# Side-chain changes in a minibinder against a DUF1367 family protein

The binder covers a mixed surface on its target, a DUF1367 family protein. A strand runs into a loop with exposed backbone groups, beside helices that carry aromatic and charged side chains. Every structure and binding outcome here is computed, and none comes from an assay.

Target sequence: MSDRHLYRYTPDGFRPYNDKAQEQAGKMKLGDVVELKPTRVRNPRYHRLYFAILKLISENSDPHLTPDAALYFAKVGAGCGEWIDTGRKQLFVPGSISFASMDDEAFQAFVQASIPPLCARFMNDTAPETVIAEAMALAN

Starting binder, 93 residues: QSEDYKGIKNEAQYAKAAQELYKEVRKLIKQIVAVYGTMTKKQKKAFEKQLKKFQKNYKILKKIAKKLGLSEEEITMLKDVKQNIDVVKILLD

A model of the two together, with the target as the first chain:
């Protein structure tokens, strides 16, 4: 659990986004002057949604994929990795999608690139939007 | 040289250790590829010893992640490590 004080930028300024920020704002007095050094927060909920999407694909795939296999083929389809040629064997070496390896923008690009190939190859060309919507419904 | 990761007390220290393990596994992959068609039995045994070491380190980091209560997104690097360990297994099979 994060102890961060999160604020959302709105037309009316920064508004408390989580309970910690609400508590902090409630302690302020009208007219207080504070220094803000805002940093955009990486969105861990987007990572959680993506792995829910992979689980849904895994559960509904033909031929059947384990969640690990779904991630492997996601990386193949999105080009997240390197193809190597040993002279006798061509092999895909998967890259990293972790927070340490990708910023939010790169991860979003990976997610968007990875889902259509999985749907086409393993889900009888089910529309990616359908899979995403189902995963969002289940994640709640 | 042996990693027991006793100093890891938080997500940041965990993430650094996991990133280091990932880099070590990728280095091993490159070493194996460089000699793939000419690998001697002695070289294969040495690579298999490194593979076993990395599998052990992966298991230790996985247990630490559970002890720290790390979220799915915080353990993504371990999934990446596991995938690359599996590549080593395929190359040595």
């Amino acid at each position: 659990m994060s102890d961060r004080h999160l604020y959302r930028y709105t037309p009316d300024g920064f508004r408390p986004y989580n309970d910690k920020a609400q508590e902090q704002a409630g302690k302020m007095k009208l007219g207080d002057v504070v220094e803000l050094k805002p940093t955009r927060v990486r969105n861990p909920r987007y990572h959680r949604l993506y792995f829910a999407i992979l689980k849904l694909i895994s559960e509904n795939s033909d031929p059947h994929l384990t969640p690990d296999a779904a991630l492997y083929f996601a990386k193949v389809g999105a080009g997240c990795g390197e193809w190597i040629d040993t002279g006798r064997k061509q092999l895909f070496v998967p890259g990293s999608i972790s927070f340490a390896s990708m910023d939010d923008e790169a991860f979003q690009a990976f997610v968007q690139a990875s889902i259509p190939p999985l749907c086409a190859r393993f889900m009888n060309d089910t529309a990616p939007e359908t899979v995403i919507a189902e995963a969002m419904a289940l994640a709640n | 040289q042996s990693e027991d990761y006793k100093g890891i007390k938080n997500e940041a220290q965990y993430a650094k250790a996991a990133q280091e393990l990932y880099k070590e596994v990728r280095k091993l992959i490159k070493q194996i590829v460089a000699v793939y068609g000419t690998m001697t039995k002695k070289q294969k045994k040495a690579f298999e010893k490194q593979l076993k070491k990395f599998q052990k380190n992966y298991k230790i980091l996985k247990k630490i992640a559970k002890k720290l209560g790390l979220s799915e997104e915080e353990i993504t690097m371990l999934k990446d490590v596991k995938q690359n360990i599996d590549v080593v297994k395929i190359l040595l099979d």

Binder helix 4 makes most of the contacts. Its Glu73 pairs with target Arg48, Asp80 engages target Lys75, Ser96 and Ile97, and Asn84 hydrogen-bonds to the backbone of target Pro94. Binder helix 2 adds Tyr22 and Arg26, and the following loop adds Tyr36. Each mutant is built on the running best, initially this design.

## R26D+Y36Q+E73Y

R26D+Y36Q+E73Y vs. the running best: predicted weaker. Binder Asp26 loses arginine's salt bridge to target Glu82 and its hydrogen bond to the target's Pro94 backbone. Binder Tyr73 still touches target Pro44 and His47 but gives up Arg48 and Phe99, while binder Gln36 stays against target Thr86. Losing both charge pairs is a plausible cost.

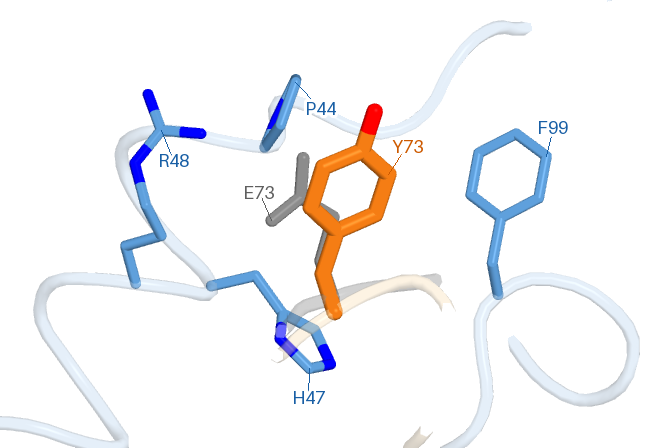
E73Y beside target Pro44, His47, Arg48 and Phe99, with the old side chain gray, the new one orange and target residues blue. In every panel, a dashed line is a polar contact in that particular model; only those that persist from model to model count as bonds in the text.

## Y22H+Y36T+K79D+I90V

Engineered into the running best, Y22H+Y36T+K79D+I90V loosens predicted binding. Binder His22 only grazes target Ser96, whose backbone the longer tyrosine hydrogen-bonds, and binder Asp79 leaves target Phe51. The binder's Thr36 and Val90 keep their contacts, but its Asn84 loses the bond to target Pro94. A poorer hold on the target backbone may explain the result.

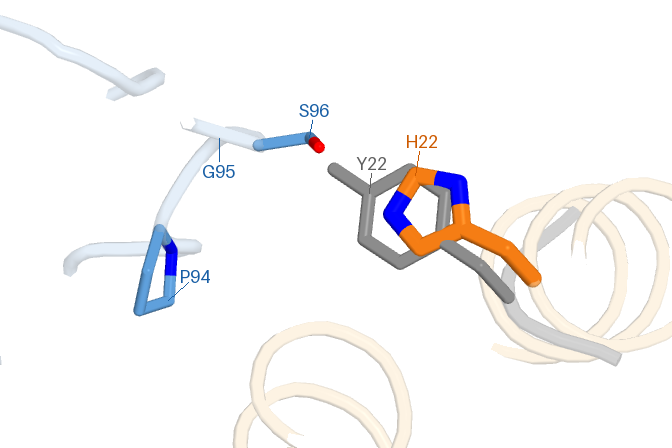
Y22H near target Pro94, Gly95 and Ser96.

## E73R+D80E+L91E

According to the structural model, E73R+D80E+L91E greatly decreases binding. Binder Arg73 trades the salt bridge with target Arg48 for a probably repulsive approach to target Arg4. Binder Glu80 keeps aspartate's contacts and Glu91 gains a salt bridge to target Lys89, but the binder's Tyr22 and Asn84 both lose their bonds to the target backbone.

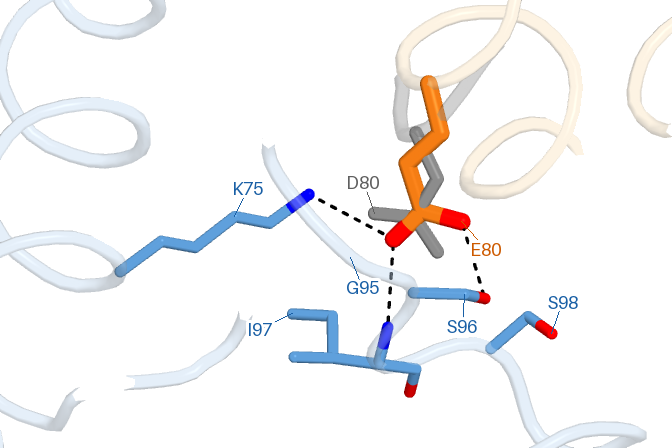
D80E with target Lys75, Ser96 and Ile97.

## I29V+Y36H+E73V+D80E

Carrying I29V+Y36H+E73V+D80E, the modelled complex appears less stable than the running best. Binder Val73 lies against target His47, Arg48, Phe51 and Phe99 but cannot form a salt bridge. Binder Val29 and Glu80 keep their partners, and His36 adds a bond to the backbone of target Thr86. That gain may be outweighed by the missing charge pair and by binder Asn84 releasing target Pro94.

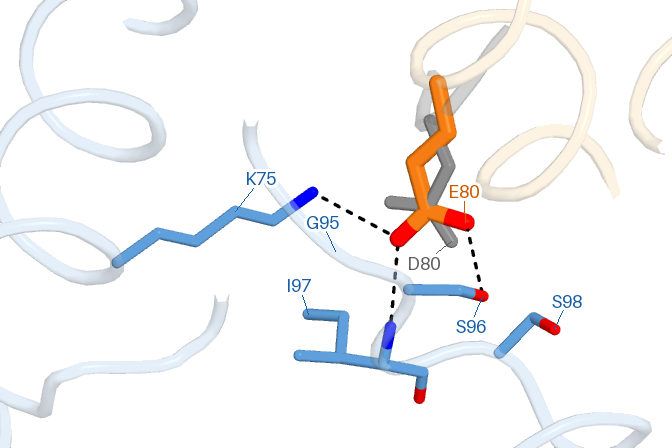
D80E beside target Lys75 and the loop from Gly95 to Ser98.

## Y22N+R26I+K79Y

The computed binding call for Y22N+R26I+K79Y is a large loss. The changes replace the helix 2 side chains that bond to target Ser96, Glu82 and Pro94, along with the lysine resting on target Phe51. The mutant cannot be placed reliably on the target, so its new contacts are unknown.

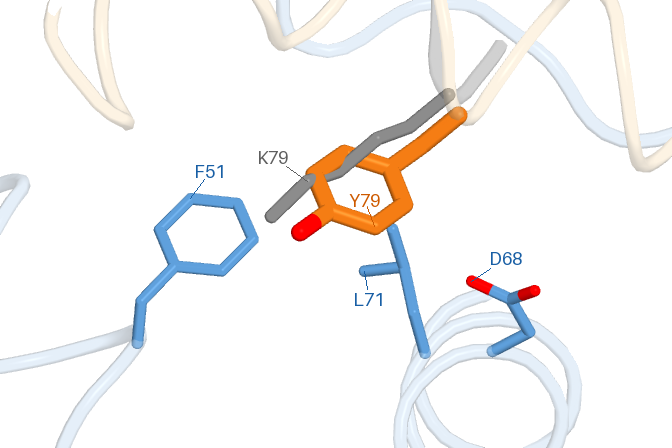
K79Y with target Phe51, Asp68 and Leu71.

## Y22F+R26F+Y36F

Y22F+R26F+Y36F vs. the running best: weaker in the prediction. All three rings find a surface, binder Phe22 on target Gly95 and Ser96, Phe26 on target Glu82 and Val93, and Phe36 on target Thr86. Phenylalanine, however, cannot reproduce the polar bonds of binder Tyr22 and Arg26, which suggests that packing alone is a poor substitute here.

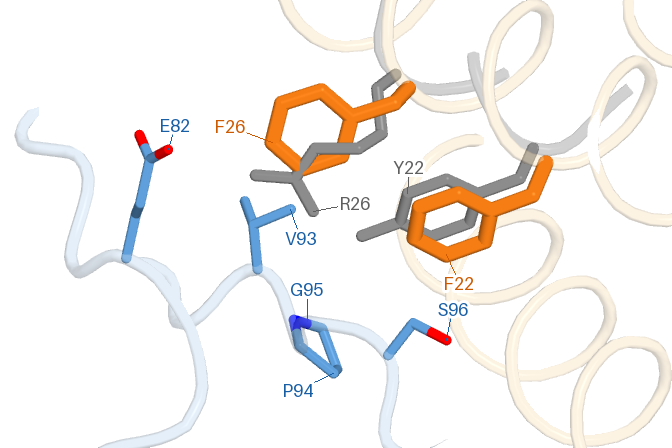
R26F and Y22F near target Glu82, Val93, Pro94 and Ser96.

## R26M+Y36F+E73S+K79E

Introducing R26M+Y36F+E73S+K79E loosens modelled binding. Binder Met26 touches target Val93 without arginine's polar bonds, Ser73 retains only target His47, and Phe36 stays on target Thr86. Binder Glu79 leaves target Phe51 and sits near the similarly charged target Asp68. Poorer charge matching is the likely common thread.

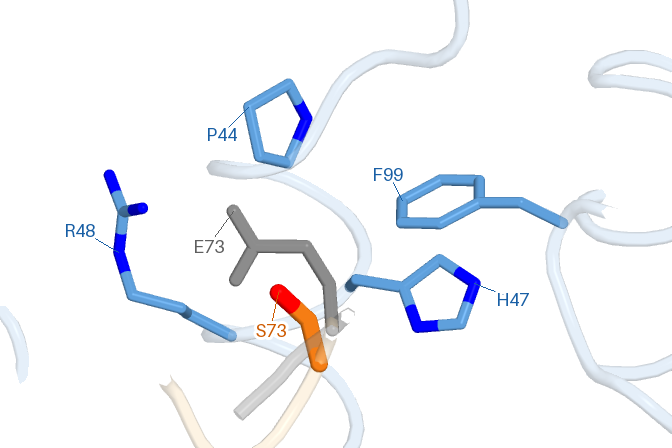
E73S with target Pro44, His47, Arg48 and Phe99.

## A65V+E73D+T76L

According to the structural model, A65V+E73D+T76L increases binding. The shorter binder Asp73 pairs with target Arg42 instead of Arg48 and hydrogen-bonds to the backbone of target Phe99. Binder Leu76 spans target Phe51 and Ile97, a hydrophobic patch that should suit leucine better than threonine.

Binder Val65, in helix 3, has no lasting target contact. Elsewhere, binder Glu11 gains a bond to target Ser2, and binder Glu72 meets target His47 and Arg48. No change is isolated, and all three carry forward as the new running best.

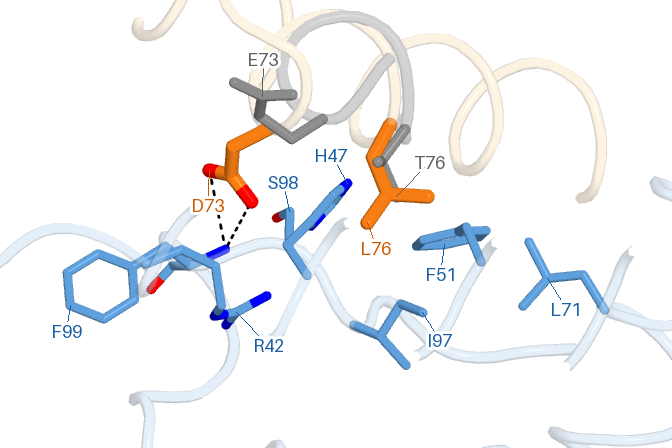
E73D and T76L among target Arg42, Phe51, Ile97 and Phe99.

## E11I+D73Q+N84F+I90L

Carrying E11I+D73Q+N84F+I90L, the predicted complex appears far less stable than the running best. Binder Ile11 leaves the target's N-terminus, Gln73 touches only target His47, and Phe84 covers target Pro94 without asparagine's hydrogen bond. Binder Leu90 keeps its packing, but Tyr22 and Arg26 on helix 2 lose their polar bonds, so the damage seems widely spread.

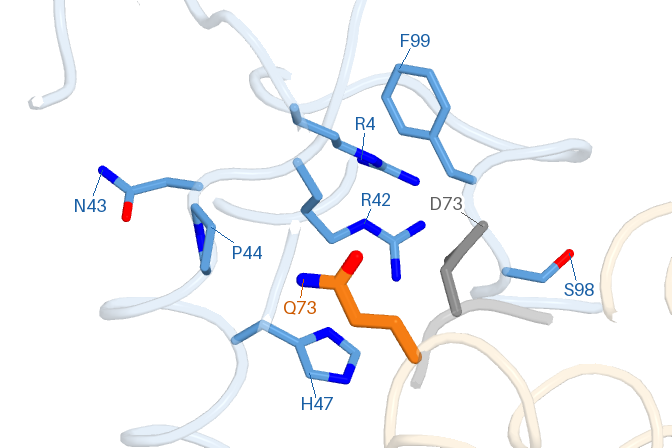
D73Q near target Arg42, His47, Ser98 and Phe99.

## E11D+Y36N+M77D

The predicted binding call for E11D+Y36N+M77D is a loss. Binder Asn36 gains a hydrogen bond to the backbone of target Thr86, and binder Asp77 gains one to target Ser98. However, binder Asp11 scarcely reaches target Ser2, Glu72 leaves target His47 and Arg48, and Asp73 parts from target Arg42. The new bonds apparently do not compensate.

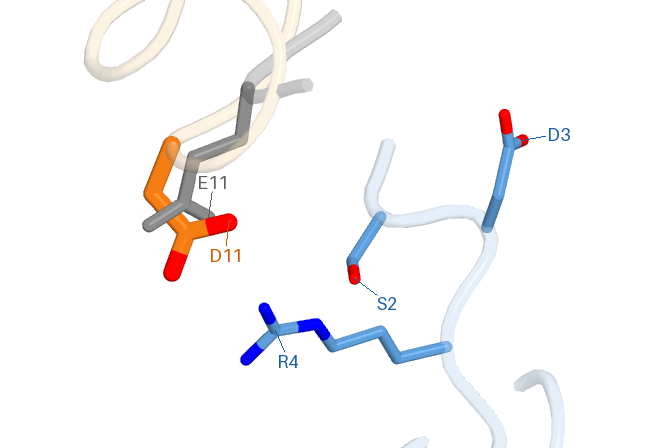
E11D beside target Ser2, Asp3 and Arg4.

## E11D+D73S+Q83K+L91F

E11D+D73S+Q83K+L91F vs. the running best: predicted much weaker. No dependable bound arrangement emerges, so only the old contacts offer clues. D73S removes the acid paired with target Arg42, and Q83K puts a positive charge where glutamine bonds to target Lys75. Either could hurt, as could the accompanying changes.

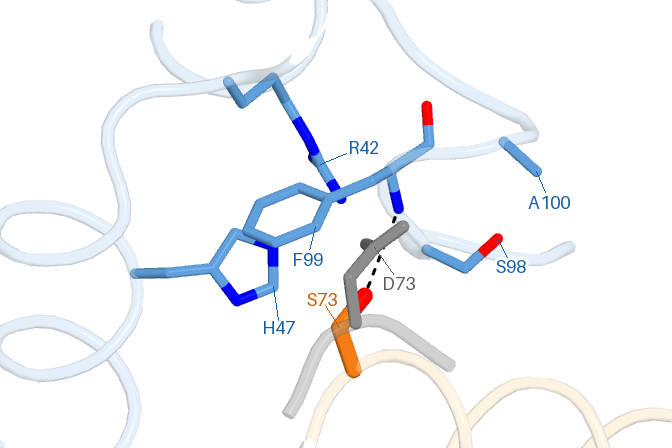
D73S with target Arg42, His47, Ser98 and Phe99.

## E72Y+K79G+Q83V+N84A

Built into the running best, E72Y+K79G+Q83V+N84A sharply loosens predicted binding. Besides replacing the glutamate against target His47 and Arg48, it removes helix 4's polar links to target Asp68, Lys75 and Pro94. Glycine may also destabilize that helix. The mutant's placement is too uncertain to test either idea.

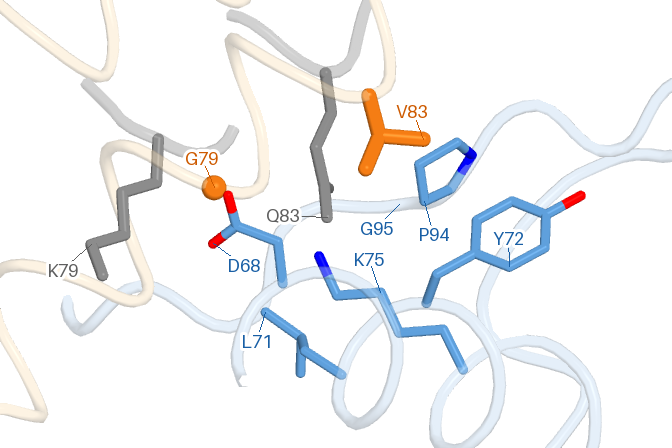
Q83V and K79G near target Asp68, Lys75 and Pro94.

## Q19E+D80E+I90E

According to the structural model, Q19E+D80E+I90E leaves binding essentially unaffected. Binder Glu80 reproduces aspartate's network, Glu90 adds a salt bridge to target Lys89, and Glu19 only brushes target Ala100. Binder Asp73 picks up target His47, while Arg26 loses target Glu82 and binder Glu72 loses its packing. Gains and losses may cancel, and the running best stands.

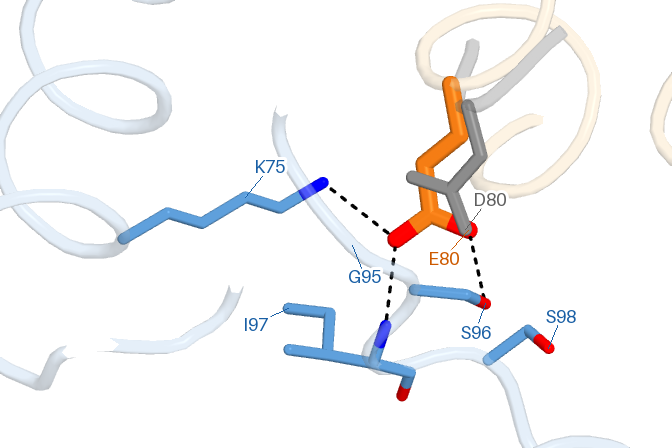
D80E among target Lys75, Ser96, Ile97 and Ser98.

## E11Q+E72L+D80H+I90L

Carrying E11Q+E72L+D80H+I90L, the modelled complex appears much less stable than the running best. Binder His80 hydrogen-bonds to target Lys75, Ser96 and Ile97 but lacks the salt bridge, hinting that charge matters here. It cannot take sole blame, since binder Leu72 and Leu90 lose steady contact and Gln11 merely skims target Arg4.

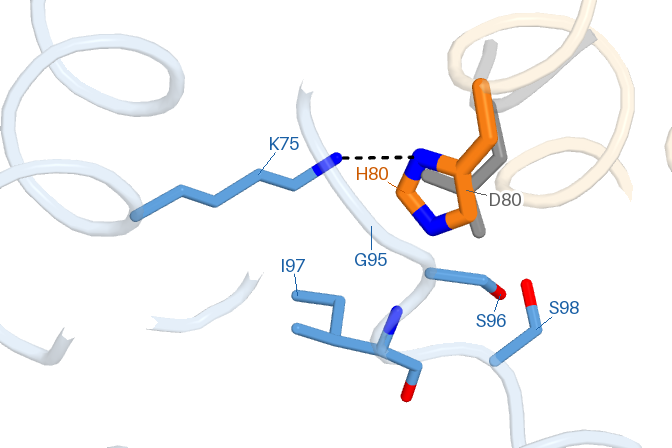
D80H with target Lys75, Ser96 and Ile97.

## A34P+Y36D+D80E+N84Q

The computed binding call for A34P+Y36D+D80E+N84Q is a gain. Where tyrosine simply rests on target Thr86, binder Asp36 hydrogen-bonds to it and forms a salt bridge with target Arg88. That arginine also bonds to the backbone of binder Leu91. Binder Glu80 and Gln84 preserve their predecessors' contacts, and Pro34 makes no steady one.

The new loop contacts may outweigh the bonds lost from binder Glu11, Tyr22 and Arg26 to target Ser2, Ser96 and Glu82. All four changes carry forward into the running best, with their individual shares unresolved.

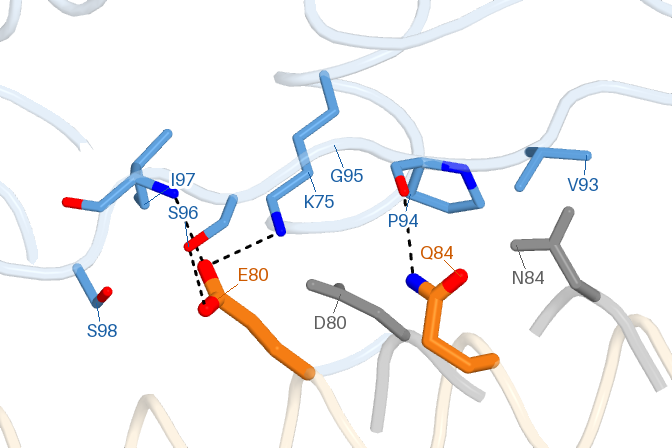
D80E and N84Q beside target Lys75, Pro94, Ser96 and Ile97.

## D36N+D73M+Q83W

D36N+D73M+Q83W vs. the running best: predicted roughly equivalent. Binder Asn36 gives up target Arg88, and Met73 exchanges hydrogen bonds for packing against target Arg42, His47 and Ser98. Binder Trp83 loses glutamine's hydrogen bond but spreads over target Leu71, Tyr72, Lys75 and Pro94. The broader packing may offset the polar losses. None of the changes is kept.

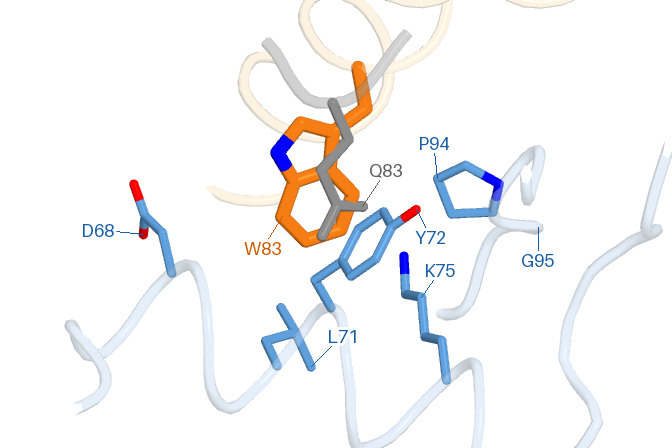
Q83W among target Leu71, Tyr72, Lys75 and Pro94.

## D36Y+G37Q+D73E+D93A

Engineered into the running best, D36Y+G37Q+D73E+D93A approximately preserves predicted binding. Binder Tyr36 touches target Arg88 without a salt bridge, while Gln37 bonds to the backbone of target Thr86. Binder Glu73 holds the target's Phe99 backbone and pairs with its Arg42, and binder Arg26 regains target Glu82. D93A removes only marginal contacts. The exchange looks even, and the running best stays.

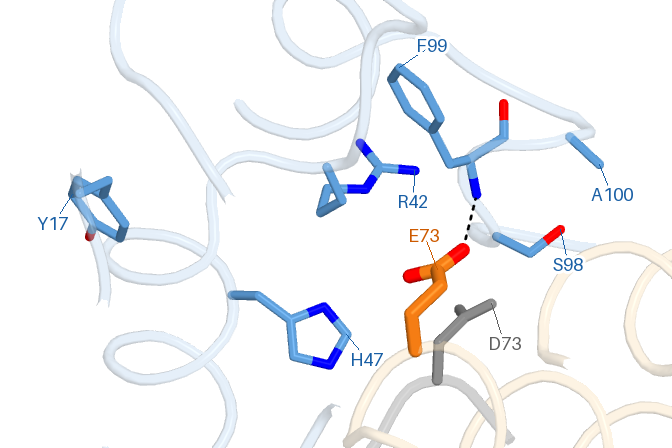
D73E near target Tyr17, Arg42, Ser98 and Phe99.

## D73N+E80L+I90Y+D93N

According to the structural model, D73N+E80L+I90Y+D93N strongly decreases binding. Three acids disappear, and a bulkier ring replaces the isoleucine against target Leu91. Binder Leu80 cannot make glutamate's bonds to target Lys75, Ser96 and Ile97, making it a plausible culprit, but there is no trustworthy bound structure to confirm this. The mutant is dropped.

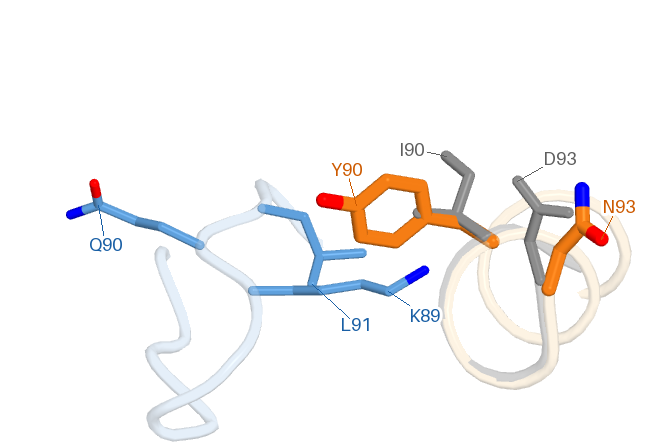
I90Y and D93N near target Lys89, Gln90 and Leu91, with the mutant laid onto the running best's pose.

## The resulting design and the target's preferences

The best design overall carries A34P+Y36D+A65V+E73D+T76L+D80E+N84Q. It is predicted to bind far better than the start, with a confidently modelled interface.

Final sequence: QSEDYKGIKNEAQYAKAAQELYKEVRKLIKQIVPVDGTMTKKQKKAFEKQLKKFQKNYKILKKIVKKLGLSEDEILMLKEVKQQIDVVKILLD

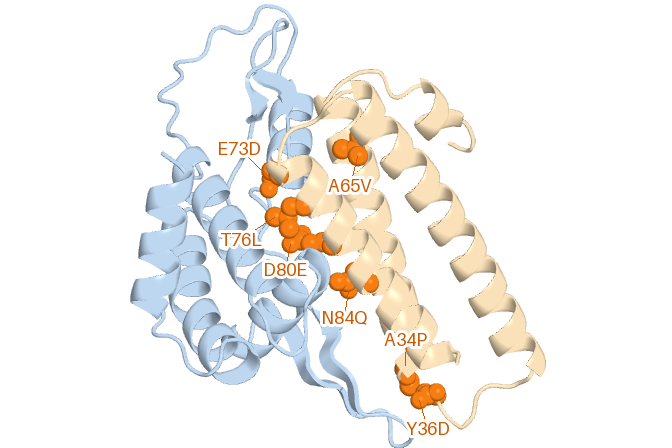
The whole final complex, with the target pale blue, the binder pale orange and side chains that differ from the start as orange spheres.

Every mutant combines changes, so preferences at single positions are inferences. The predictions favor a binder whose helix 4 bonds to the target loop from Pro94 to Phe99. Binder position 80 suits either acid, joining target Lys75, Ser96 and Ile97, and position 84 suits either amide, bonding to the backbone of target Pro94. Binder Asp73 or Glu73 can reach the backbone of target Phe99, while Leu76 covers target Phe51 and Ile97. Binder Gln83 bonds to target Lys75, although methionine at 73 and tryptophan at 83 are tolerated together in one mutant.

Around this core, the predictions favor keeping binder Arg26, whose bond to target Pro94 persists even when its salt bridge goes, and binder Lys79 near target Asp68. Binder Val87 and Ile90 supply hydrophobic cover for the target strand. Binder Asp36 suits target Thr86 and Arg88 but appears replaceable when other contacts compensate.

The predictions argue against removing the binder's acid at 80, amide at 84 or arginine at 26, and against placing a positive charge at 73 or 83 or a negative one at 79.